The target is carbonic anhydrase.

Target sequence: MNLRPFEQIFPTVGERVFVDPAATVIGDVVLGDDVSVWPGTVIRGDVNFIRIGARTNIQDGTIIHVTHDGPYGKPGGFATIIGEDVTIGHGAIVHACVIEDACLIGMGSTVLDGAVVKKNGFVGAGAVIPPGKTVGSGELWLGNPARCVRRLSDKEIEQLYYSAQHYLRLKDRYLASA

Starting binder sequence: MSSFSSSADFKNYLEAIKARRELRKKVNKLKDKKEKRAILNEFMKEFMKFLKEASDDDGLPWLRR

All structures and effects on binding here are computed from a model's view of the interface, not measured.

## Arg20 to tyrosine

What does p.Arg20Tyr do in the binder's first helix? The modelled interaction is about as strong as before, so the starting design remains the reference. Arg20 forms a salt bridge with target Asp28 and rests against target Phe49. Tyrosine keeps both partners, hydrogen bonding to Asp28, which suggests that the positive charge is dispensable.

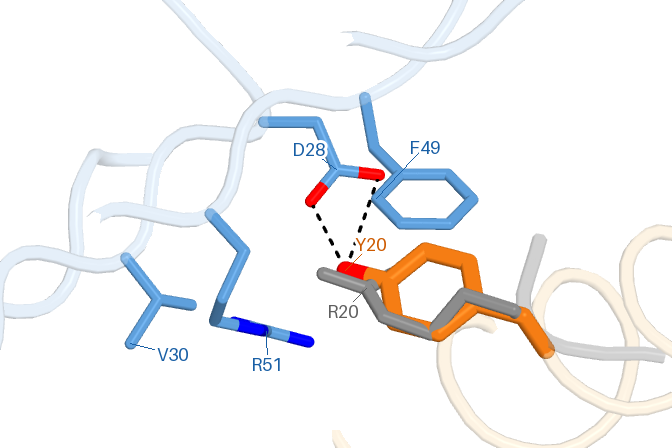
The p.Arg20Tyr replacement, with the old side chain gray, the new one orange, and target Asp28, Val30, Phe49 and Arg51 blue. In every panel, a dashed line is a polar contact in that particular model; the text follows the consensus of the predictions, so the two can differ.

## Arg20 to lysine

How does p.Arg20Lys compare? This variant is expected to be a much weaker binder, and it cannot be placed reliably on the target. Lysine keeps the charge but lacks arginine's flat guanidinium group, so charge alone seems insufficient beside target Asp28 and Phe49.

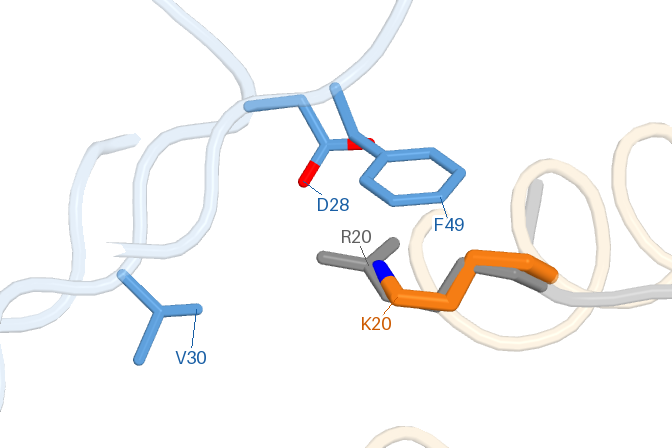
The p.Arg20Lys replacement beside target Asp28, Val30 and Phe49.

## Arg20 to methionine

And a nonpolar side chain, with p.Arg20Met? It is expected to hurt greatly, leaving no dependable bound arrangement. Methionine cannot replace the polar bond to target Asp28. Arginine and tyrosine both combine a flat surface with a hydrogen bond donor, which may be what this position needs.

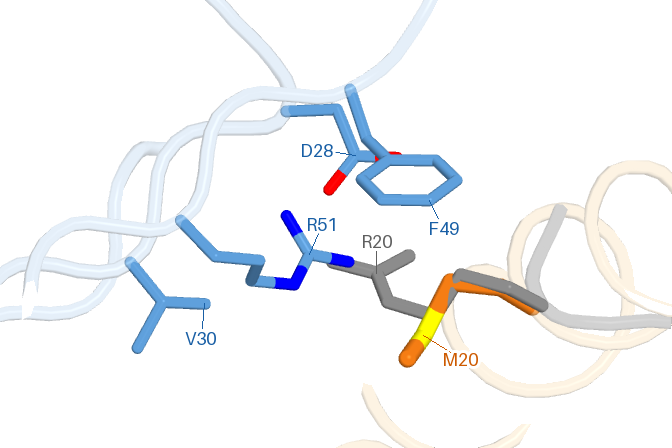
The p.Arg20Met replacement with target Asp28, Val30, Phe49 and Arg51.

## Ile17 to glutamine

What follows from p.Ile17Gln, one turn earlier in the helix? The modelled interaction gets much weaker, and the binder's placement becomes uncertain. Ile17 lies against target Phe49, and a polar amide is probably a poor substitute for branched hydrocarbon beside that ring.

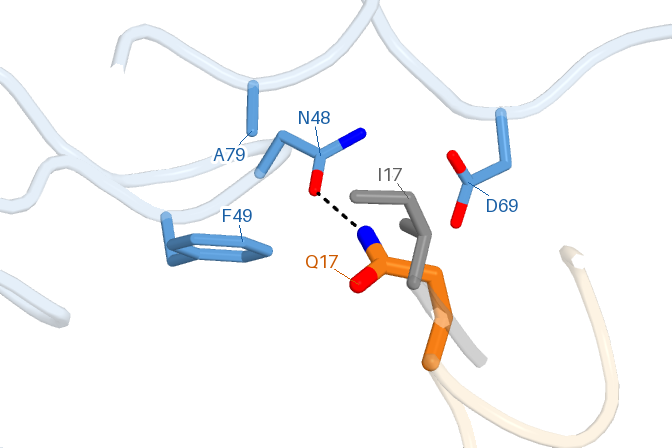
The p.Ile17Gln replacement near target Asn48, Phe49, Asp69 and Ala79.

## Lys33 to asparagine

Does p.Lys33Asn, in the second helix, make a difference? It is expected to help, and this variant becomes the reference. Lys33 has no consistent partner, while asparagine just grazes target Thr12. Elsewhere, binder Tyr13 gains a hydrogen bond to the backbone of target Ala79, and binder Leu14 leaves target Phe78. These small changes do not clearly explain the gain.

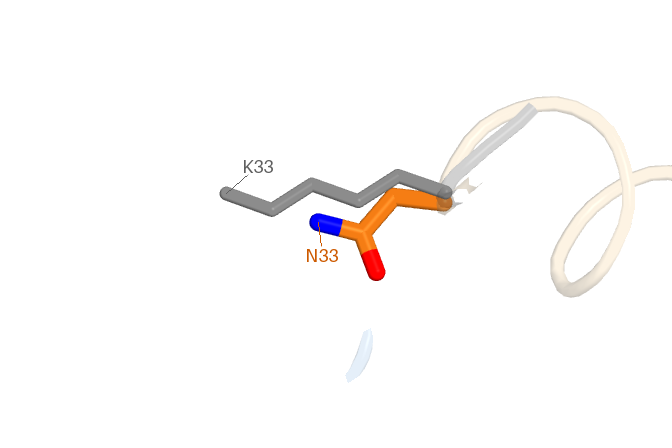
The p.Lys33Asn replacement, with no target residue near enough to draw.

## Ile17 to arginine

What happens when p.Ile17Arg adds a charge to the first helix? A far weaker binder is expected, with no trustworthy placement. As with glutamine, the likely cost is the loss of isoleucine's compact, nonpolar fit against target Phe49.

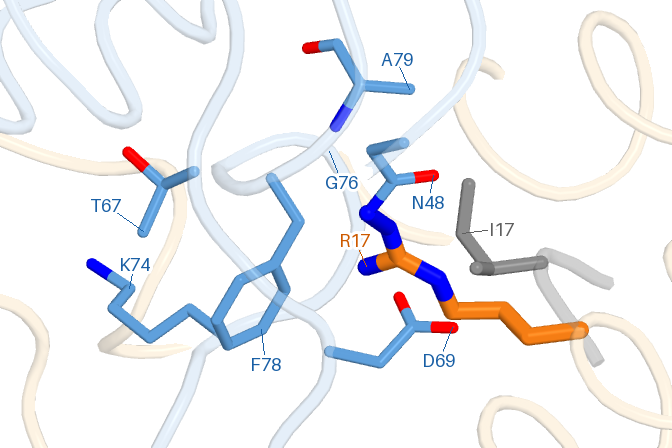
The p.Ile17Arg replacement among target residues including Asn48, Asp69, Lys74 and Phe78.

## Arg24 to lysine

How does the first helix take p.Arg24Lys? The modelled interaction weakens sharply, and no clear complex emerges. Arg24 forms a salt bridge with target Asp28 while hydrogen bonding to target Thr12 and the backbone of target Phe10. Lysine's single amino group probably cannot span all these partners.

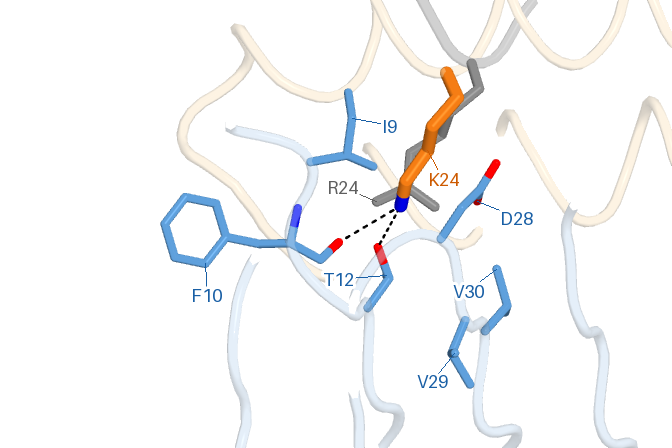
The p.Arg24Lys replacement with target residues including Ile9, Phe10, Thr12 and Asp28.

## Leu60 to glycine

What comes of p.Leu60Gly in the binder's tail loop? Predicted binding is essentially unchanged, and the reference keeps leucine. Leu60 touches target Val116, whereas glycine makes no lasting contact, so that nonpolar contact appears to contribute little.

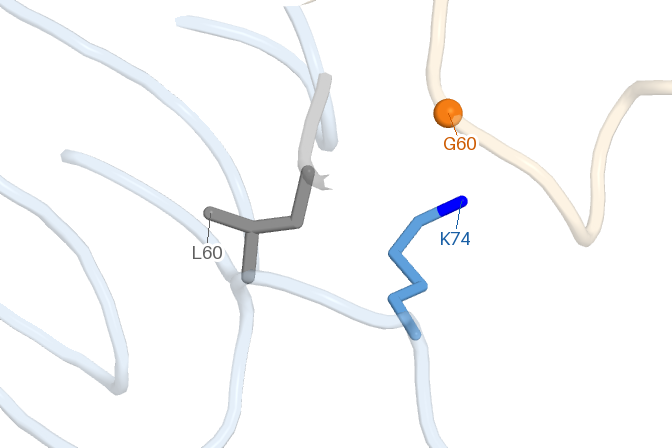
The p.Leu60Gly replacement near target Lys74, with the old binder overlaid on the new pose.

## Lys34 to tyrosine

What is the effect of p.Lys34Tyr in the second helix? It is expected to hurt badly, and the binder has no reliable position. Lys34 only brushes target Glu15. Attraction between their opposite charges may matter, but so faint a contact hardly explains so large a loss.

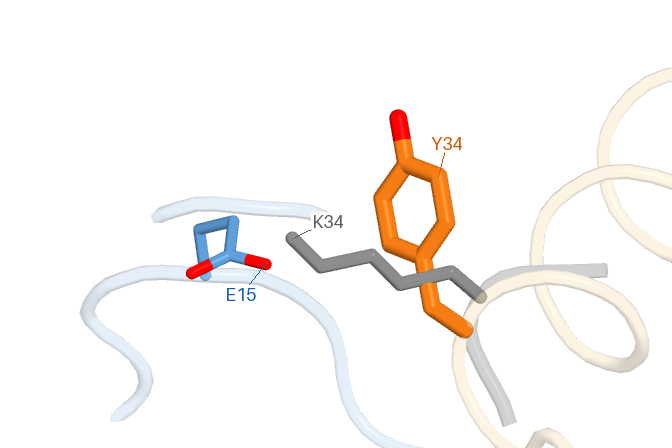
The p.Lys34Tyr replacement near target Glu15, with the variant overlaid on the earlier design's pose.

## Arg21 to aspartate

Where does p.Arg21Asp, in the first helix, lead? To a much weaker modelled interaction, without a well-defined complex. Arg21 hydrogen bonds to target Asn48 in the reference and pairs with target Asp69 in the starting design. Aspartate may be too short for the former and repelled by the latter.

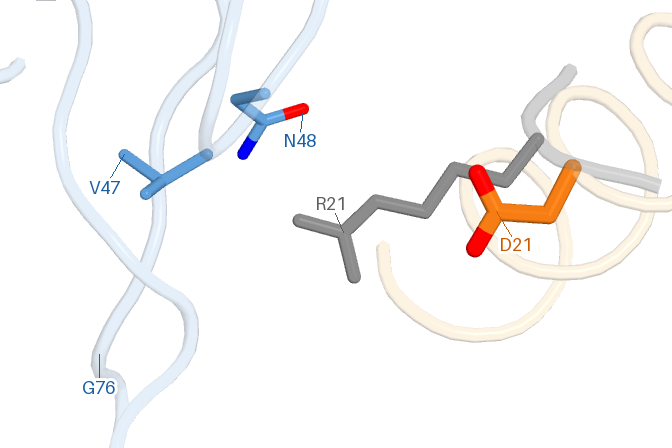
The p.Arg21Asp replacement beside target Val47, Asn48 and Gly76.

## Leu40 to methionine

How does p.Leu40Met fare in the second helix? The variant is expected to bind far more weakly. Leu40 lightly touches target Thr12 and Val30, while methionine holds no steady contact. Packing gained elsewhere, by binder Phe10 on target Pro75 and Phe78 and by binder Leu14 on Phe78, does not compensate. Leucine's branched shape may fit better, though the contacts leave the size of the drop unexplained.

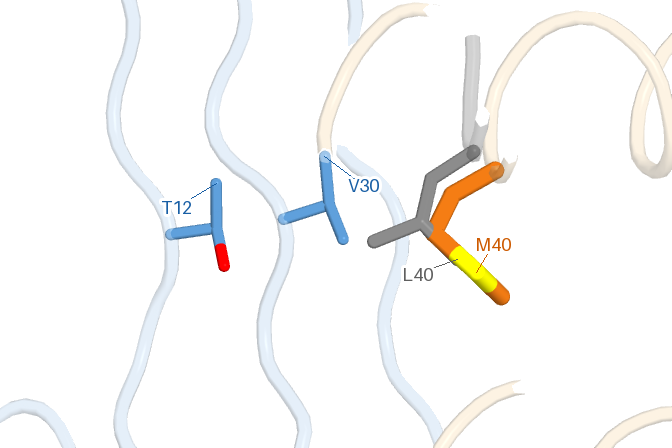
The p.Leu40Met replacement with target Thr12 and Val30.

## Phe47 to proline

What about p.Phe47Pro, further along that helix? The modelled interaction gets far weaker, and the bound arrangement is uncertain. Phe47 sits against target Phe49 and Ile81. Proline removes the aromatic ring and tends to disrupt helices, and either effect could be responsible.

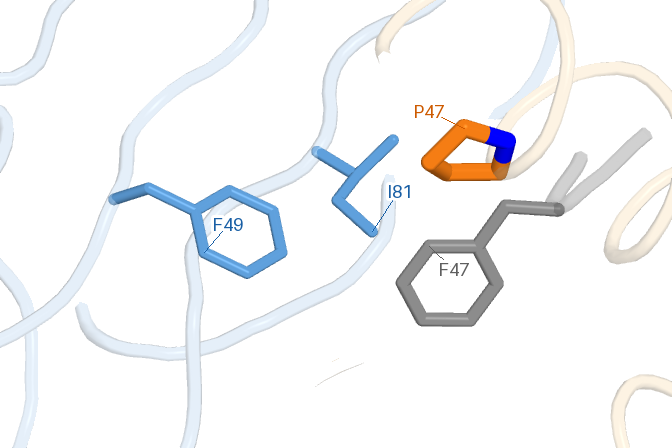
The p.Phe47Pro replacement beside target Phe49 and Ile81.

## Lys34 to glutamate

What does a charge reversal, p.Lys34Glu, do in the second helix? It is expected to hurt severely, with no convincing placement. Glutamate could repel target Glu15, which lysine grazes. Since neutral tyrosine also fares poorly, losing the positive charge may be the shared cause.

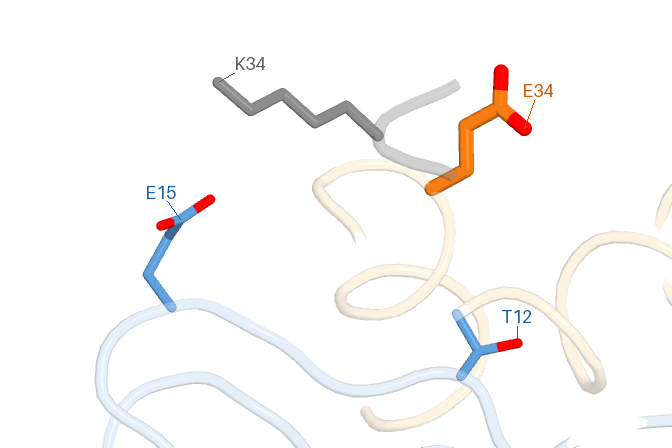
The p.Lys34Glu replacement near target Thr12 and Glu15, with the variant overlaid on the earlier design's pose.

## Arg37 to phenylalanine

How does the design respond to p.Arg37Phe in the second helix? The modelled interaction gets stronger, and this variant, still carrying Asn33, becomes the reference. Arg37 forms salt bridges with target Glu15 and Asp33, hydrogen bonds to the backbone of target Val13, and lies against target Thr12 and Gly14.

Phenylalanine gives up the polar bonds but covers a broader target patch: Thr12, Val13, Gly14, Val30, Gly32 and Asp33. Glycines leave the backbone accessible, which plausibly suits a flat ring. Binder Leu40, Met48 and Lys52 also gain packing against target Val30, Ile82 and Glu100, respectively.

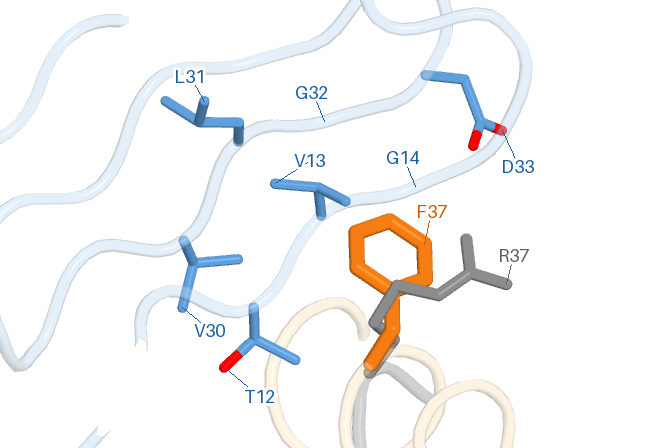
The p.Arg37Phe replacement with target residues including Thr12, Val13, Gly14, Val30, Gly32 and Asp33.

## Leu14 to tyrosine

What does a ring do in the first helix, with p.Leu14Tyr? Expected binding stays about level, and the reference retains Leu14. Both side chains rest on target Pro75. Tyrosine also reaches target Gly76, apparently to little benefit.

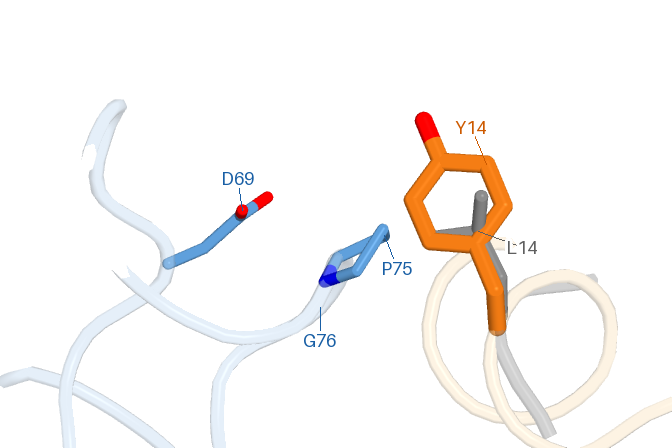
The p.Leu14Tyr replacement near target Asp69, Pro75 and Gly76.

## Leu60 to alanine

How does p.Leu60Ala play out in the tail loop? This variant is expected to be a stronger binder and becomes the reference. Leu60 by now has no stable contact, and alanine only skims target Val116 and Thr134. Binder Trp62, however, settles against target Lys74 and Phe78 and hydrogen bonds to the backbone of target Gly114.

The gain may therefore come from a repositioned tail. Glycine's lack of benefit could reflect its greater flexibility, or the different reference it is tested on.

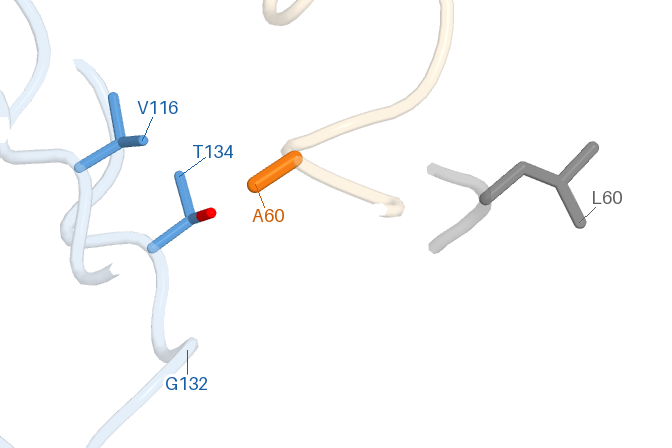
The p.Leu60Ala replacement near target Val116, Gly132 and Thr134, with the old binder overlaid on the new pose.

## Ile17 to tyrosine

What results from p.Ile17Tyr in the first helix? The modelled interaction becomes much weaker. Tyrosine meets target Asn48, Asp69 and Gly76 instead of Phe49, and the binder shifts. Binder Tyr13 and Asn28 gain contacts, but binder Arg21 loses its bonds to target Asp69 and Gly76, and binder Arg24 its bond to target Thr12. Like glutamine and arginine, tyrosine seems too long or too polar for isoleucine's place.

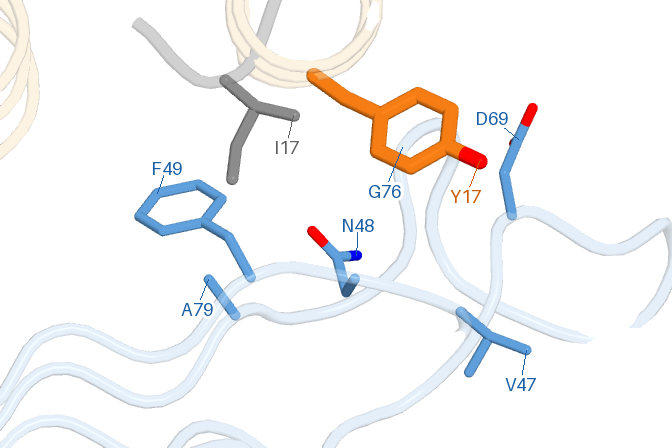
The p.Ile17Tyr replacement among target residues including Asn48, Phe49, Asp69 and Gly76.

## Lys34 to tyrosine, revisited

How does p.Lys34Tyr behave with Phe37 and Ala60 in the binder? Again it is expected to hurt greatly, and the placement is unreliable. Lys34 still makes only glancing contact with target Glu15, so a role for its charge remains an inference.

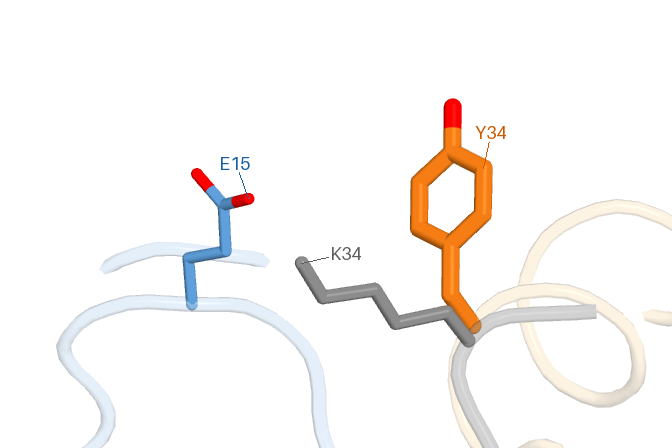
The p.Lys34Tyr replacement beside target Glu15.

## What the predictions favor

The best design carries p.Lys33Asn, p.Arg37Phe and p.Leu60Ala. It is expected to be a much stronger binder than the starting design, and its interface is predicted with confidence.

Final binder sequence: MSSFSSSADFKNYLEAIKARRELRKKVNKLKDNKEKFAILNEFMKEFMKFLKEASDDDGAPWLRR

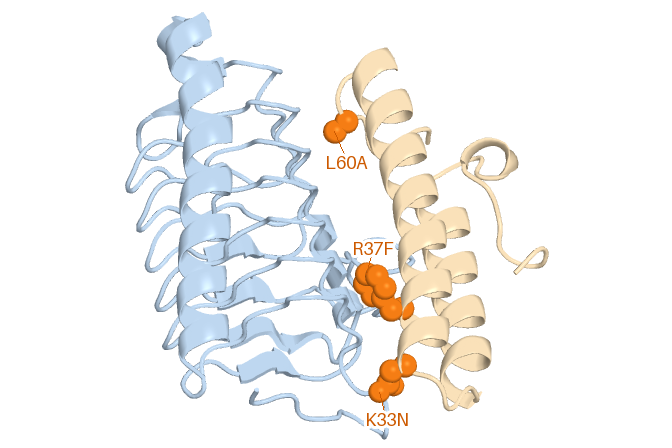
The whole final complex, with the target pale blue, the binder pale orange, and side chains that differ from the start as orange spheres.

The predictions favor a nonpolar center over target Phe49 and Ile81, formed by binder Ile17, Met44, Phe47, Met48 and Leu51. Beside it, binder Arg20 and Arg24 engage target Asp28, with tyrosine an acceptable alternative at position 20, and binder Arg21 pairs with target Asp69. An aromatic ring at binder position 37 and leucine at 40 suit the patch around target Thr12 and Val30.

Toward the binder's tail, Lys52, Ser55 and Asp56 make polar contacts around target Glu100, Asp101 and Lys118, although no variant tests them. Alanine is favored at binder position 60, where it accompanies Trp62 reaching the target, and asparagine at 33, for unclear reasons. Position 14 accepts leucine or tyrosine.

In the binder, the predictions argue against long or polar side chains at 17, lysine or methionine at 20, aspartate at 21, lysine at 24, methionine at 40 and proline at 47. They also favor keeping Lys34, however slight its contact looks.